The binder, a nanobody, covers a surface of helices and neighbouring loops on a gamma-butyrobetaine hydroxylase-like N-terminal domain-containing protein from Anatilimnocola. Nonpolar side chains mingle there with polar and charged ones. All structures and binding outcomes here are computed, and none comes from an experiment.

Target sequence: MSADFATIPPQSVRRDHSAGVLHIAWHDGLAAAVKYPLVRVACSCARCVDEVTGKRLIDITDIDPLVIAQELQGVGSYAIRIQWSDGHNTGLYTWPQLRALSESSVA

Starting binder: QVQLQESGGGLVQAGGSLRLSCAASGSISGIILEGWYRQAPGKQREFVAISVGGLANYAGSVKGRFTISRDNAKNTVYLQMNSLEPEDTAVYYCNVVTNKGSYWGQGTQVTVSA

Predicted starting complex, target first:
Amino acid sequence: MSADFATIPPQSVRRDHSAGVLHIAWHDGLAAAVKYPLVRVACSCARCVDEVTGKRLIDITDIDPLVIAQELQGVGSYAIRIQWSDGHNTGLYTWPQLRALSESSVA
Amino acid sequence: QVQLQESGGGLVQAGGSLRLSCAASGSISGIILEGWYRQAPGKQREFVAISVGGLANYAGSVKGRFTISRDNAKNTVYLQMNSLEPEDTAVYYCNVVTNKGSYWGQGTQVTVSA
Repeated sequence: MSADFATIPPQSVRRDHSAGVLHIAWHDGLAAAVKYPLVRVACSCARCVDEVTGKRLIDITDIDPLVIAQELQGVGSYAIRIQWSDGHNTGLYTWPQLRALSESSVA
Repeated sequence: QVQLQESGGGLVQAGGSLRLSCAASGSISGIILEGWYRQAPGKQREFVAISVGGLANYAGSVKGRFTISRDNAKNTVYLQMNSLEPEDTAVYYCNVVTNKGSYWGQGTQVTVSA
């Protein structure tokens, strides 16, 4: 199966504020435009997911539909961090997470 | 570690319904998203459905016919498949992404006869 793509960083990640999407291209040819609210609601930090119970603390109704990704930073070789226009900046987005979001956005 | 086990597959006539289940065993924490994928013989695995943060999204070919859901008490993810077509024939896999990794079940066969 194609699970191994999950350990390889994407070829590129590019913000597109006019369309409100994160463009993600992968080395196997997959390219996706992932809407900012979808990326934002998938945050895995301790403010978004309870570390003890694993329960998600936010949902899509908590997210400003006009939220934008102000900055992207690489974290090690395994994730990116995103500075959001709602002030949120504590989450990491791992490659498996970004890949799943990408696959759901091309279909 | 999360271990996933699918069930509910089988043989069904076109127009029929099946509900797939994906039970997680062991400790689960930090579930970010969960989804269903499928792979027909000789084809690449393809996306079917994803659930994240109260939002569900579907592949165009199954939208309106399939529904992803979760029973938190049973720690189980479901895929309700209605109006099945022969083109839905595939092995179906559940996927759970946590802050510690991505986990896959073993797959369950769905066969839709004309």

Numbering runs sequentially along each chain, without an antibody numbering scheme. Each design mutates the parent, the best binder so far, and is compared with it.

## Design 1: Asn57→Tyr

Engagement of the target by the Asn57→Tyr variant is predicted to wane sharply. In CDR2, Asn57 hydrogen-bonds to the backbone of target Ser104. The longer, ring-bearing tyrosine probably cannot reproduce that geometry, although the variant has no reliable placement to inspect. The parent stays.

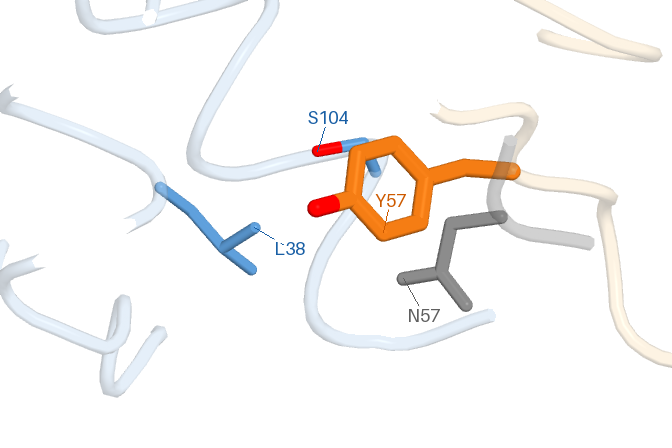
Asn57→Tyr near target Leu38 and Ser104, with the old side chain gray, the new one orange and target residues blue. These views use one predicted model apiece and draw its polar contacts as dashes; the description keeps to bonds found in a majority of the models.

## Design 2: Ile32→Phe + Val52→Met

Adding Ile32→Phe + Val52→Met should make predicted binding much weaker. Ile32 in CDR1 rests against target Ala42, Ser44 and Gln97, and Val52 in CDR2 against target Val41 and Ala42. Larger side chains may crowd this shared patch, but the resulting complex is uncertain and neither mutation can be singled out.

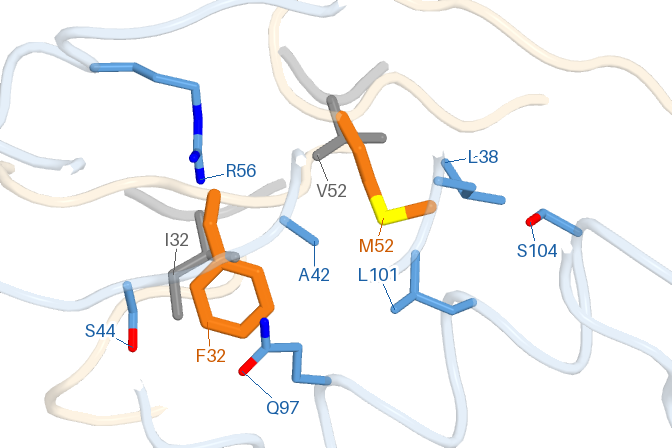
Ile32→Phe + Val52→Met laid onto the parent's pose, around target Ala42, Ser44 and Gln97.

## Design 3: Leu55→Tyr

The modelled interface after Leu55→Tyr is more stable. This CDR2 leucine meets target Ile60, while tyrosine spans both Ile60 and Leu38. A broad aromatic face plausibly covers these nonpolar side chains better. This design becomes the parent.

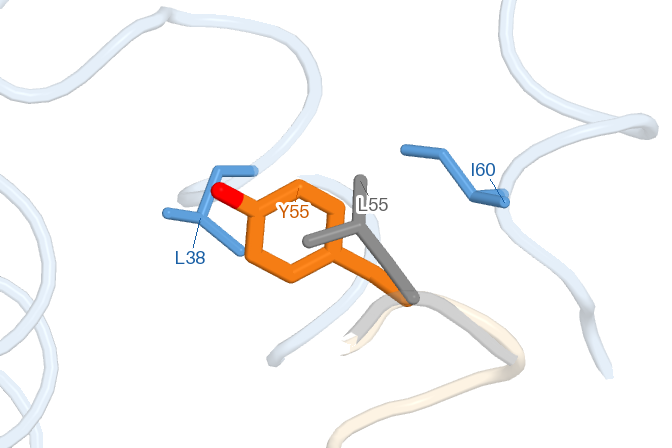
Leu55→Tyr beside target Leu38 and Ile60.

## Design 4: Ser29→Arg + Gly53→Trp

In the Ser29→Arg + Gly53→Trp variant, predicted recognition is far poorer. Ser29 in CDR1 only grazes target Glu51, whereas Gly53 in CDR2 forms a backbone-to-backbone hydrogen bond with target Ile60. Tryptophan could obstruct that close approach, but no dependable pose emerges and arginine may contribute too.

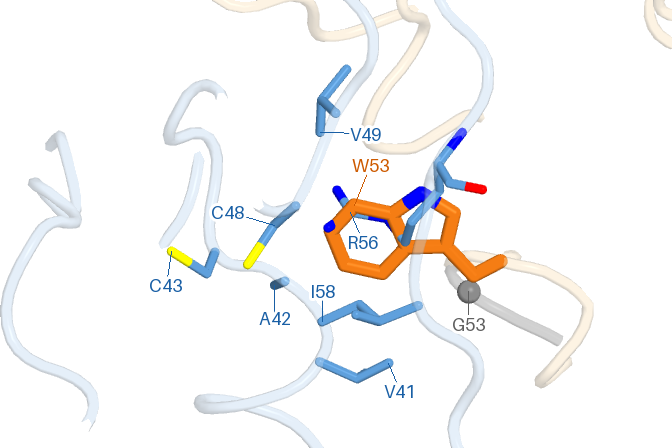
Gly53→Trp laid onto the parent's pose, near target Val41, Arg56 and Ile58.

## Design 5: Ser29→Phe + Ile31→Trp

With Ser29→Phe + Ile31→Trp, computed engagement intensifies. Phe29 trades serine's faint contact with target Glu51 for packing against the target's Val52. Also in CDR1, Trp31 merely brushes target Gly54 and Arg56, as isoleucine does. The added nonpolar contact is a possible explanation, but credit belongs to the pair, and both enter the parent.

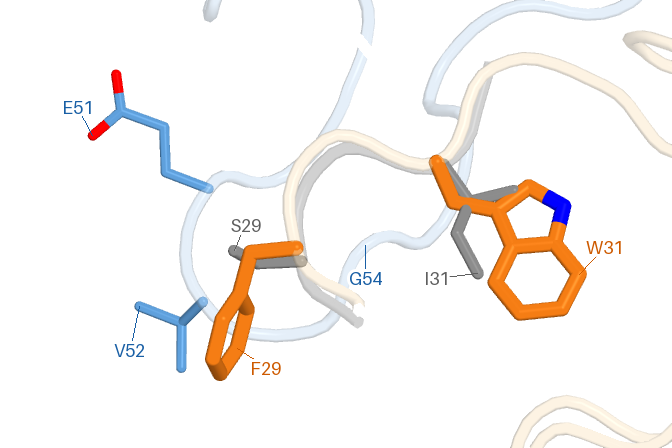
Ser29→Phe + Ile31→Trp beside target Glu51, Val52 and Gly54.

## Design 6: Leu33→Ala

Leu33→Ala is expected to make binding much weaker. Leu33 in CDR1 lies against target Ala100 and Leu101, while alanine scarcely reaches Ala100, probably leaving a gap. Binder Asn57 gains contacts, but Ile32 loses its backbone hydrogen bond to target Arg56, and framework Phe47 leaves target Ser104 and Ala107.

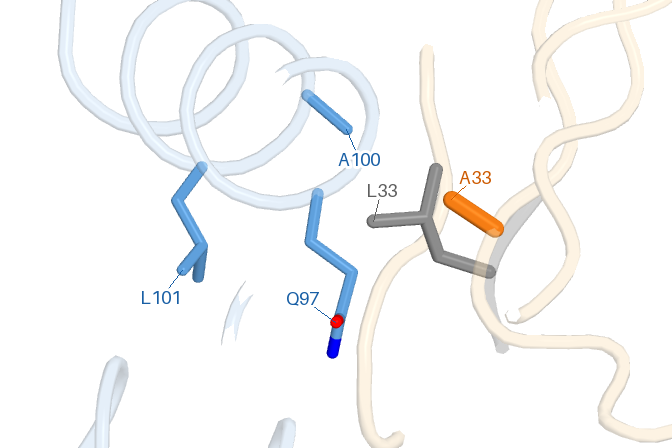
Leu33→Ala facing target Gln97, Ala100 and Leu101.

## Design 7: Val97→Ser

After Val97→Ser, the predicted interface is far less stable. The binder's Val97, in CDR3, sits against target Pro96 and Gln97. Serine keeps no consistent contact, suggesting that this spot needs valine's nonpolar bulk.

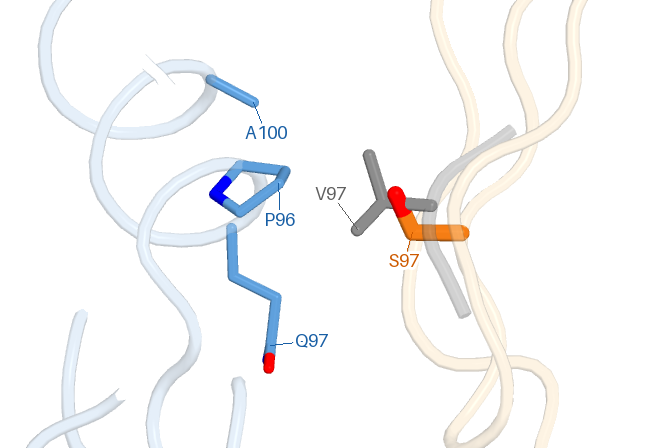
Val97→Ser opposite target Pro96, Gln97 and Ala100.

## Design 8: Tyr55→Leu

Modelled recognition is far poorer in the Tyr55→Leu variant. Restoring the original leucine keeps the contact with target Ile60 but gives up Leu38, and binder Val97 slips off target Pro96. The ring appears to remain valuable alongside the CDR1 mutations, and the parent keeps it.

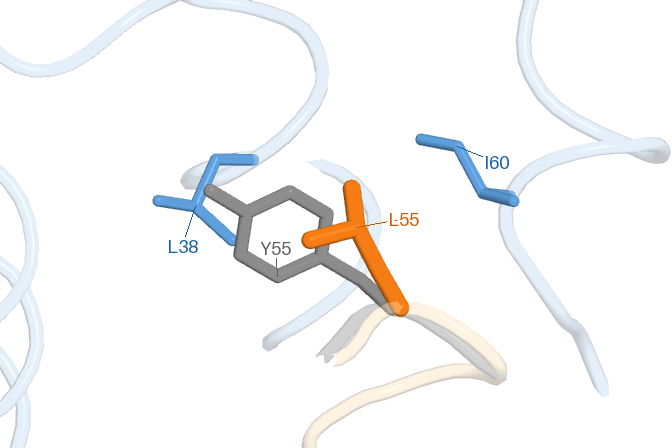
Tyr55→Leu next to target Leu38 and Ile60.

## Design 9: Gly53→Leu + Gly101→Lys

Engagement by the Gly53→Leu + Gly101→Lys variant is predicted to fall steeply. In the parent, Gly53 bonds to the backbone of target Ile60, and Gly101 in CDR3 skims target Pro96. Replacing glycine adds bulk and restricts the backbone, so either mutation could be responsible. The variant cannot be positioned with confidence.

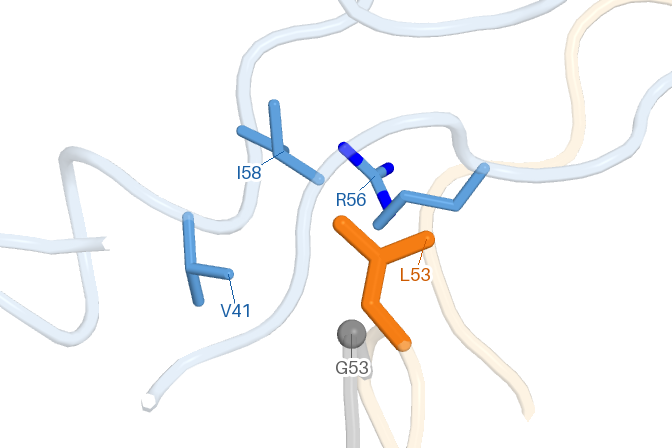
Gly53→Leu laid onto the parent's pose, near target Val41, Arg56 and Ile58.

## Design 10: Val52→Glu + Ala59→Trp

Adding Val52→Glu + Ala59→Trp should greatly weaken predicted binding. Glutamate brings a charge where the binder's Val52 meets nonpolar target Val41 and Ala42, which is likely costly. Ala59 in CDR2 only just reaches target Ala107. Without a trustworthy pose, tryptophan's share is unknown.

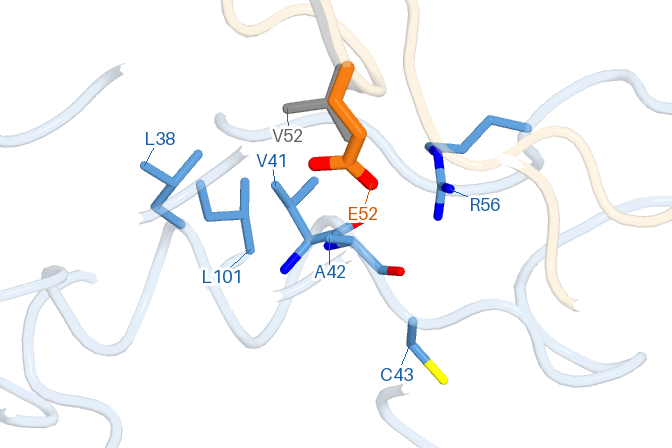
Val52→Glu laid onto the parent's pose, near target Val41, Ala42 and Arg56.

## Design 11: Ile50→Phe + Tyr55→Phe

The computed interface after Ile50→Phe + Tyr55→Phe is much less stable. In CDR2, Phe50 retains isoleucine's contacts with target Ala100, Leu101 and Ser104, while Phe55 holds Leu38 but loses Ile60. Binder Ile32, Leu33 and Val52 lose target Ala42, Leu101 and Val41, respectively. Extra bulk at position 50 may wedge the surfaces apart, though this design cannot separate the mutations.

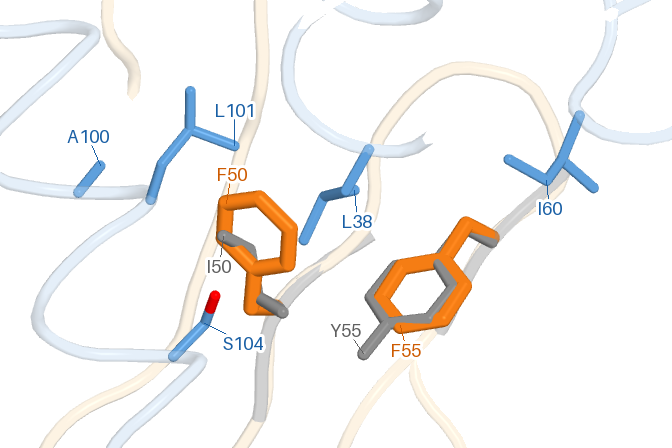
Ile50→Phe + Tyr55→Phe with target Leu38, Ile60, Ala100, Leu101 and Ser104.

## Design 12: Ser102→Lys

In the Ser102→Lys variant, predicted recognition is poorer. Ser102 in CDR3 lightly touches target Pro96. Lysine also brushes target Asp4 and Ala6 but forms no salt bridge, so its length and charge seem to earn little. The binder's Val52 gains contact with target Arg56, yet the parent stays ahead.

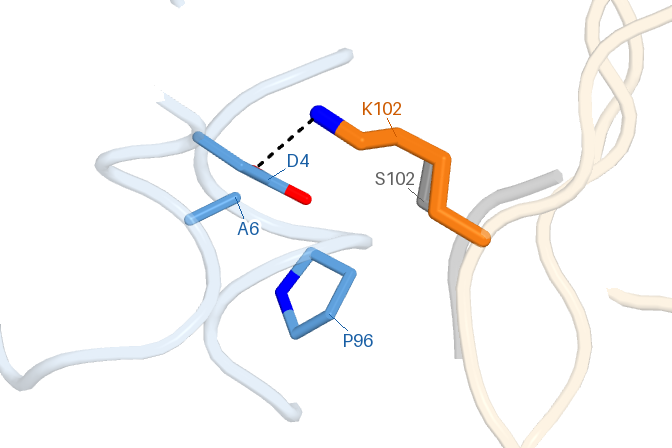
Ser102→Lys near target Asp4, Ala6 and Pro96.

## Design 13: Tyr55→Leu + Asn99→Gly

Modelled engagement wanes strongly with Tyr55→Leu + Asn99→Gly. In CDR3, glycine keeps asparagine's slight contact with target Thr94 but loses Ser44, and binder Phe47 leaves target Ala107. Leu55 reaches both target Leu38 and Ile60 this time, so touching them does not guarantee a favorable result. Leucine alone fares poorly in design 8, leaving glycine's effect unclear.

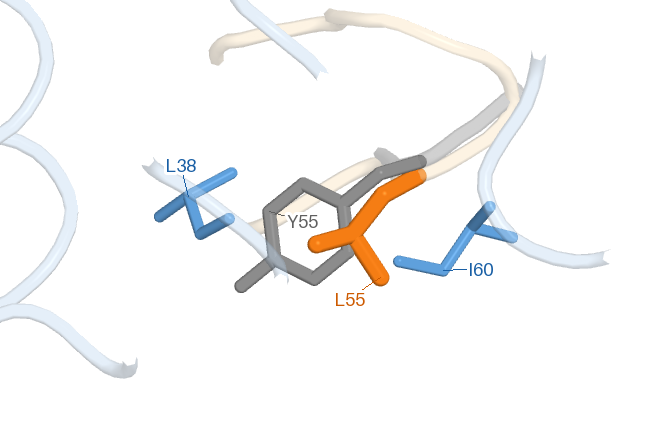
Tyr55→Leu alongside target Leu38 and Ile60.

## Design 14: Ile32→Arg

Ile32→Arg is expected to make binding far weaker. Isoleucine nestles against target Ala42, Ser44 and Gln97 while hydrogen-bonding to Arg56 through the backbone. Arginine sustains none of this, and is probably too long and too polar for the site.

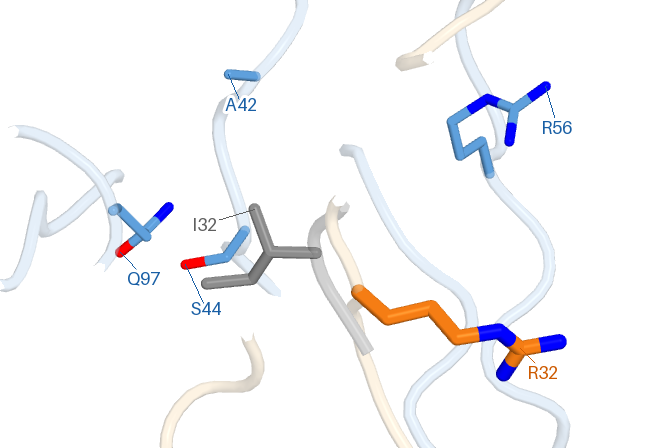
Ile32→Arg near target Ala42, Ser44, Arg56 and Gln97.

## Design 15: Ile32→Lys

After Ile32→Lys, the modelled interface is far less stable. Lysine loses target Ala42 but keeps isoleucine's other contacts and adds a hydrogen bond to Gln97. Binder Phe29 also gains target Glu51, and binder Arg70 bonds to the backbone of target Gly54. These additions apparently cannot repay the cost of putting a charge in place of compact nonpolar packing.

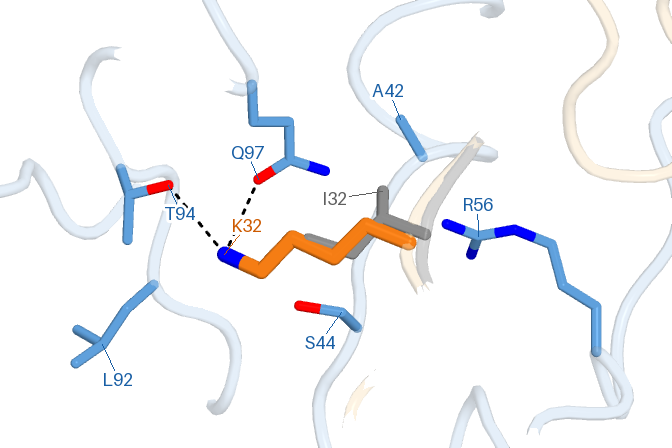
Ile32→Lys among target Ala42, Ser44, Arg56 and Gln97.

## Design 16: Ser102→Arg

Predicted recognition is better in the Ser102→Arg variant. Where serine only skirts target Pro96, arginine lies against Ala100 and forms a salt bridge with Glu103, a pairing lysine does not achieve. That plausibly outweighs the nearby positive charge of target Arg99 and the packing lost between binder Phe47 and Glu103 and between binder Ile50 and Ala100. This design becomes the parent.

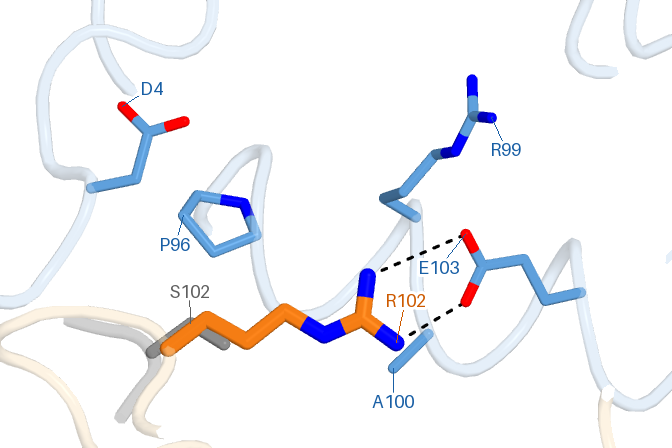
Ser102→Arg beside target Arg99, Ala100 and Glu103.

## Design 17: Tyr55→Phe

Computed engagement persists essentially unchanged with Tyr55→Phe. Phenylalanine covers target Leu38 and Ile60 just as tyrosine does, so the ring seems to matter more than the hydroxyl. This also points to Phe50 as the likelier problem in design 11, though the parents differ. Tyr55 stays.

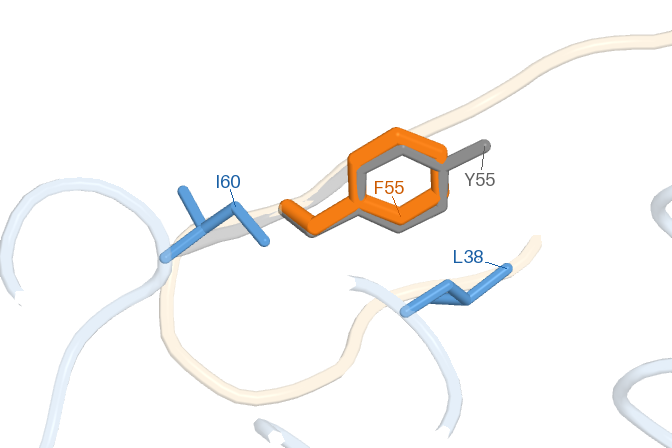
Tyr55→Phe against target Leu38 and Ile60.

## What the target wants

The best binder is design 16, carrying Ser29→Phe + Ile31→Trp + Leu55→Tyr + Ser102→Arg. Its interface is confidently modelled, and its predicted binding is far better than that of the starting nanobody.

Final binder: QVQLQESGGGLVQAGGSLRLSCAASGSIFGWILEGWYRQAPGKQREFVAISVGGYANYAGSVKGRFTISRDNAKNTVYLQMNSLEPEDTAVYYCNVVTNKGRYWGQGTQVTVSA

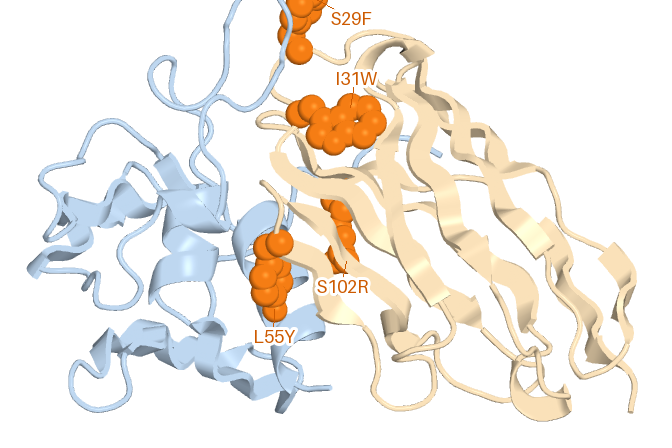
The final complex, with the target pale blue, the binder pale orange and side chains that differ from the start as orange spheres.

The predictions favor a closely fitted aliphatic core: binder Ile32 and Val52 around target Ala42, Leu33 and Ile50 at target Leu101, and Val97 at target Pro96 and Gln97. They also favor keeping the hydrogen bonds from binder Gly53 to target Ile60 and from Asn57 to target Ser104. Framework Tyr37 and Phe47 contact target Glu103 and Ser104, respectively, but are untested.

Around that core, the predictions favor an aromatic ring at binder position 55 over target Leu38 and Ile60, arginine rather than lysine at 102 to pair with target Glu103, and Phe29 together with Trp31. They argue against positive charge at binder position 32, small side chains at 33 or 97, leucine at 55 and tyrosine at 57. Bulk at 50 or 53, and bulk or charge at 52, also look unfavorable, although that evidence comes only from paired mutations.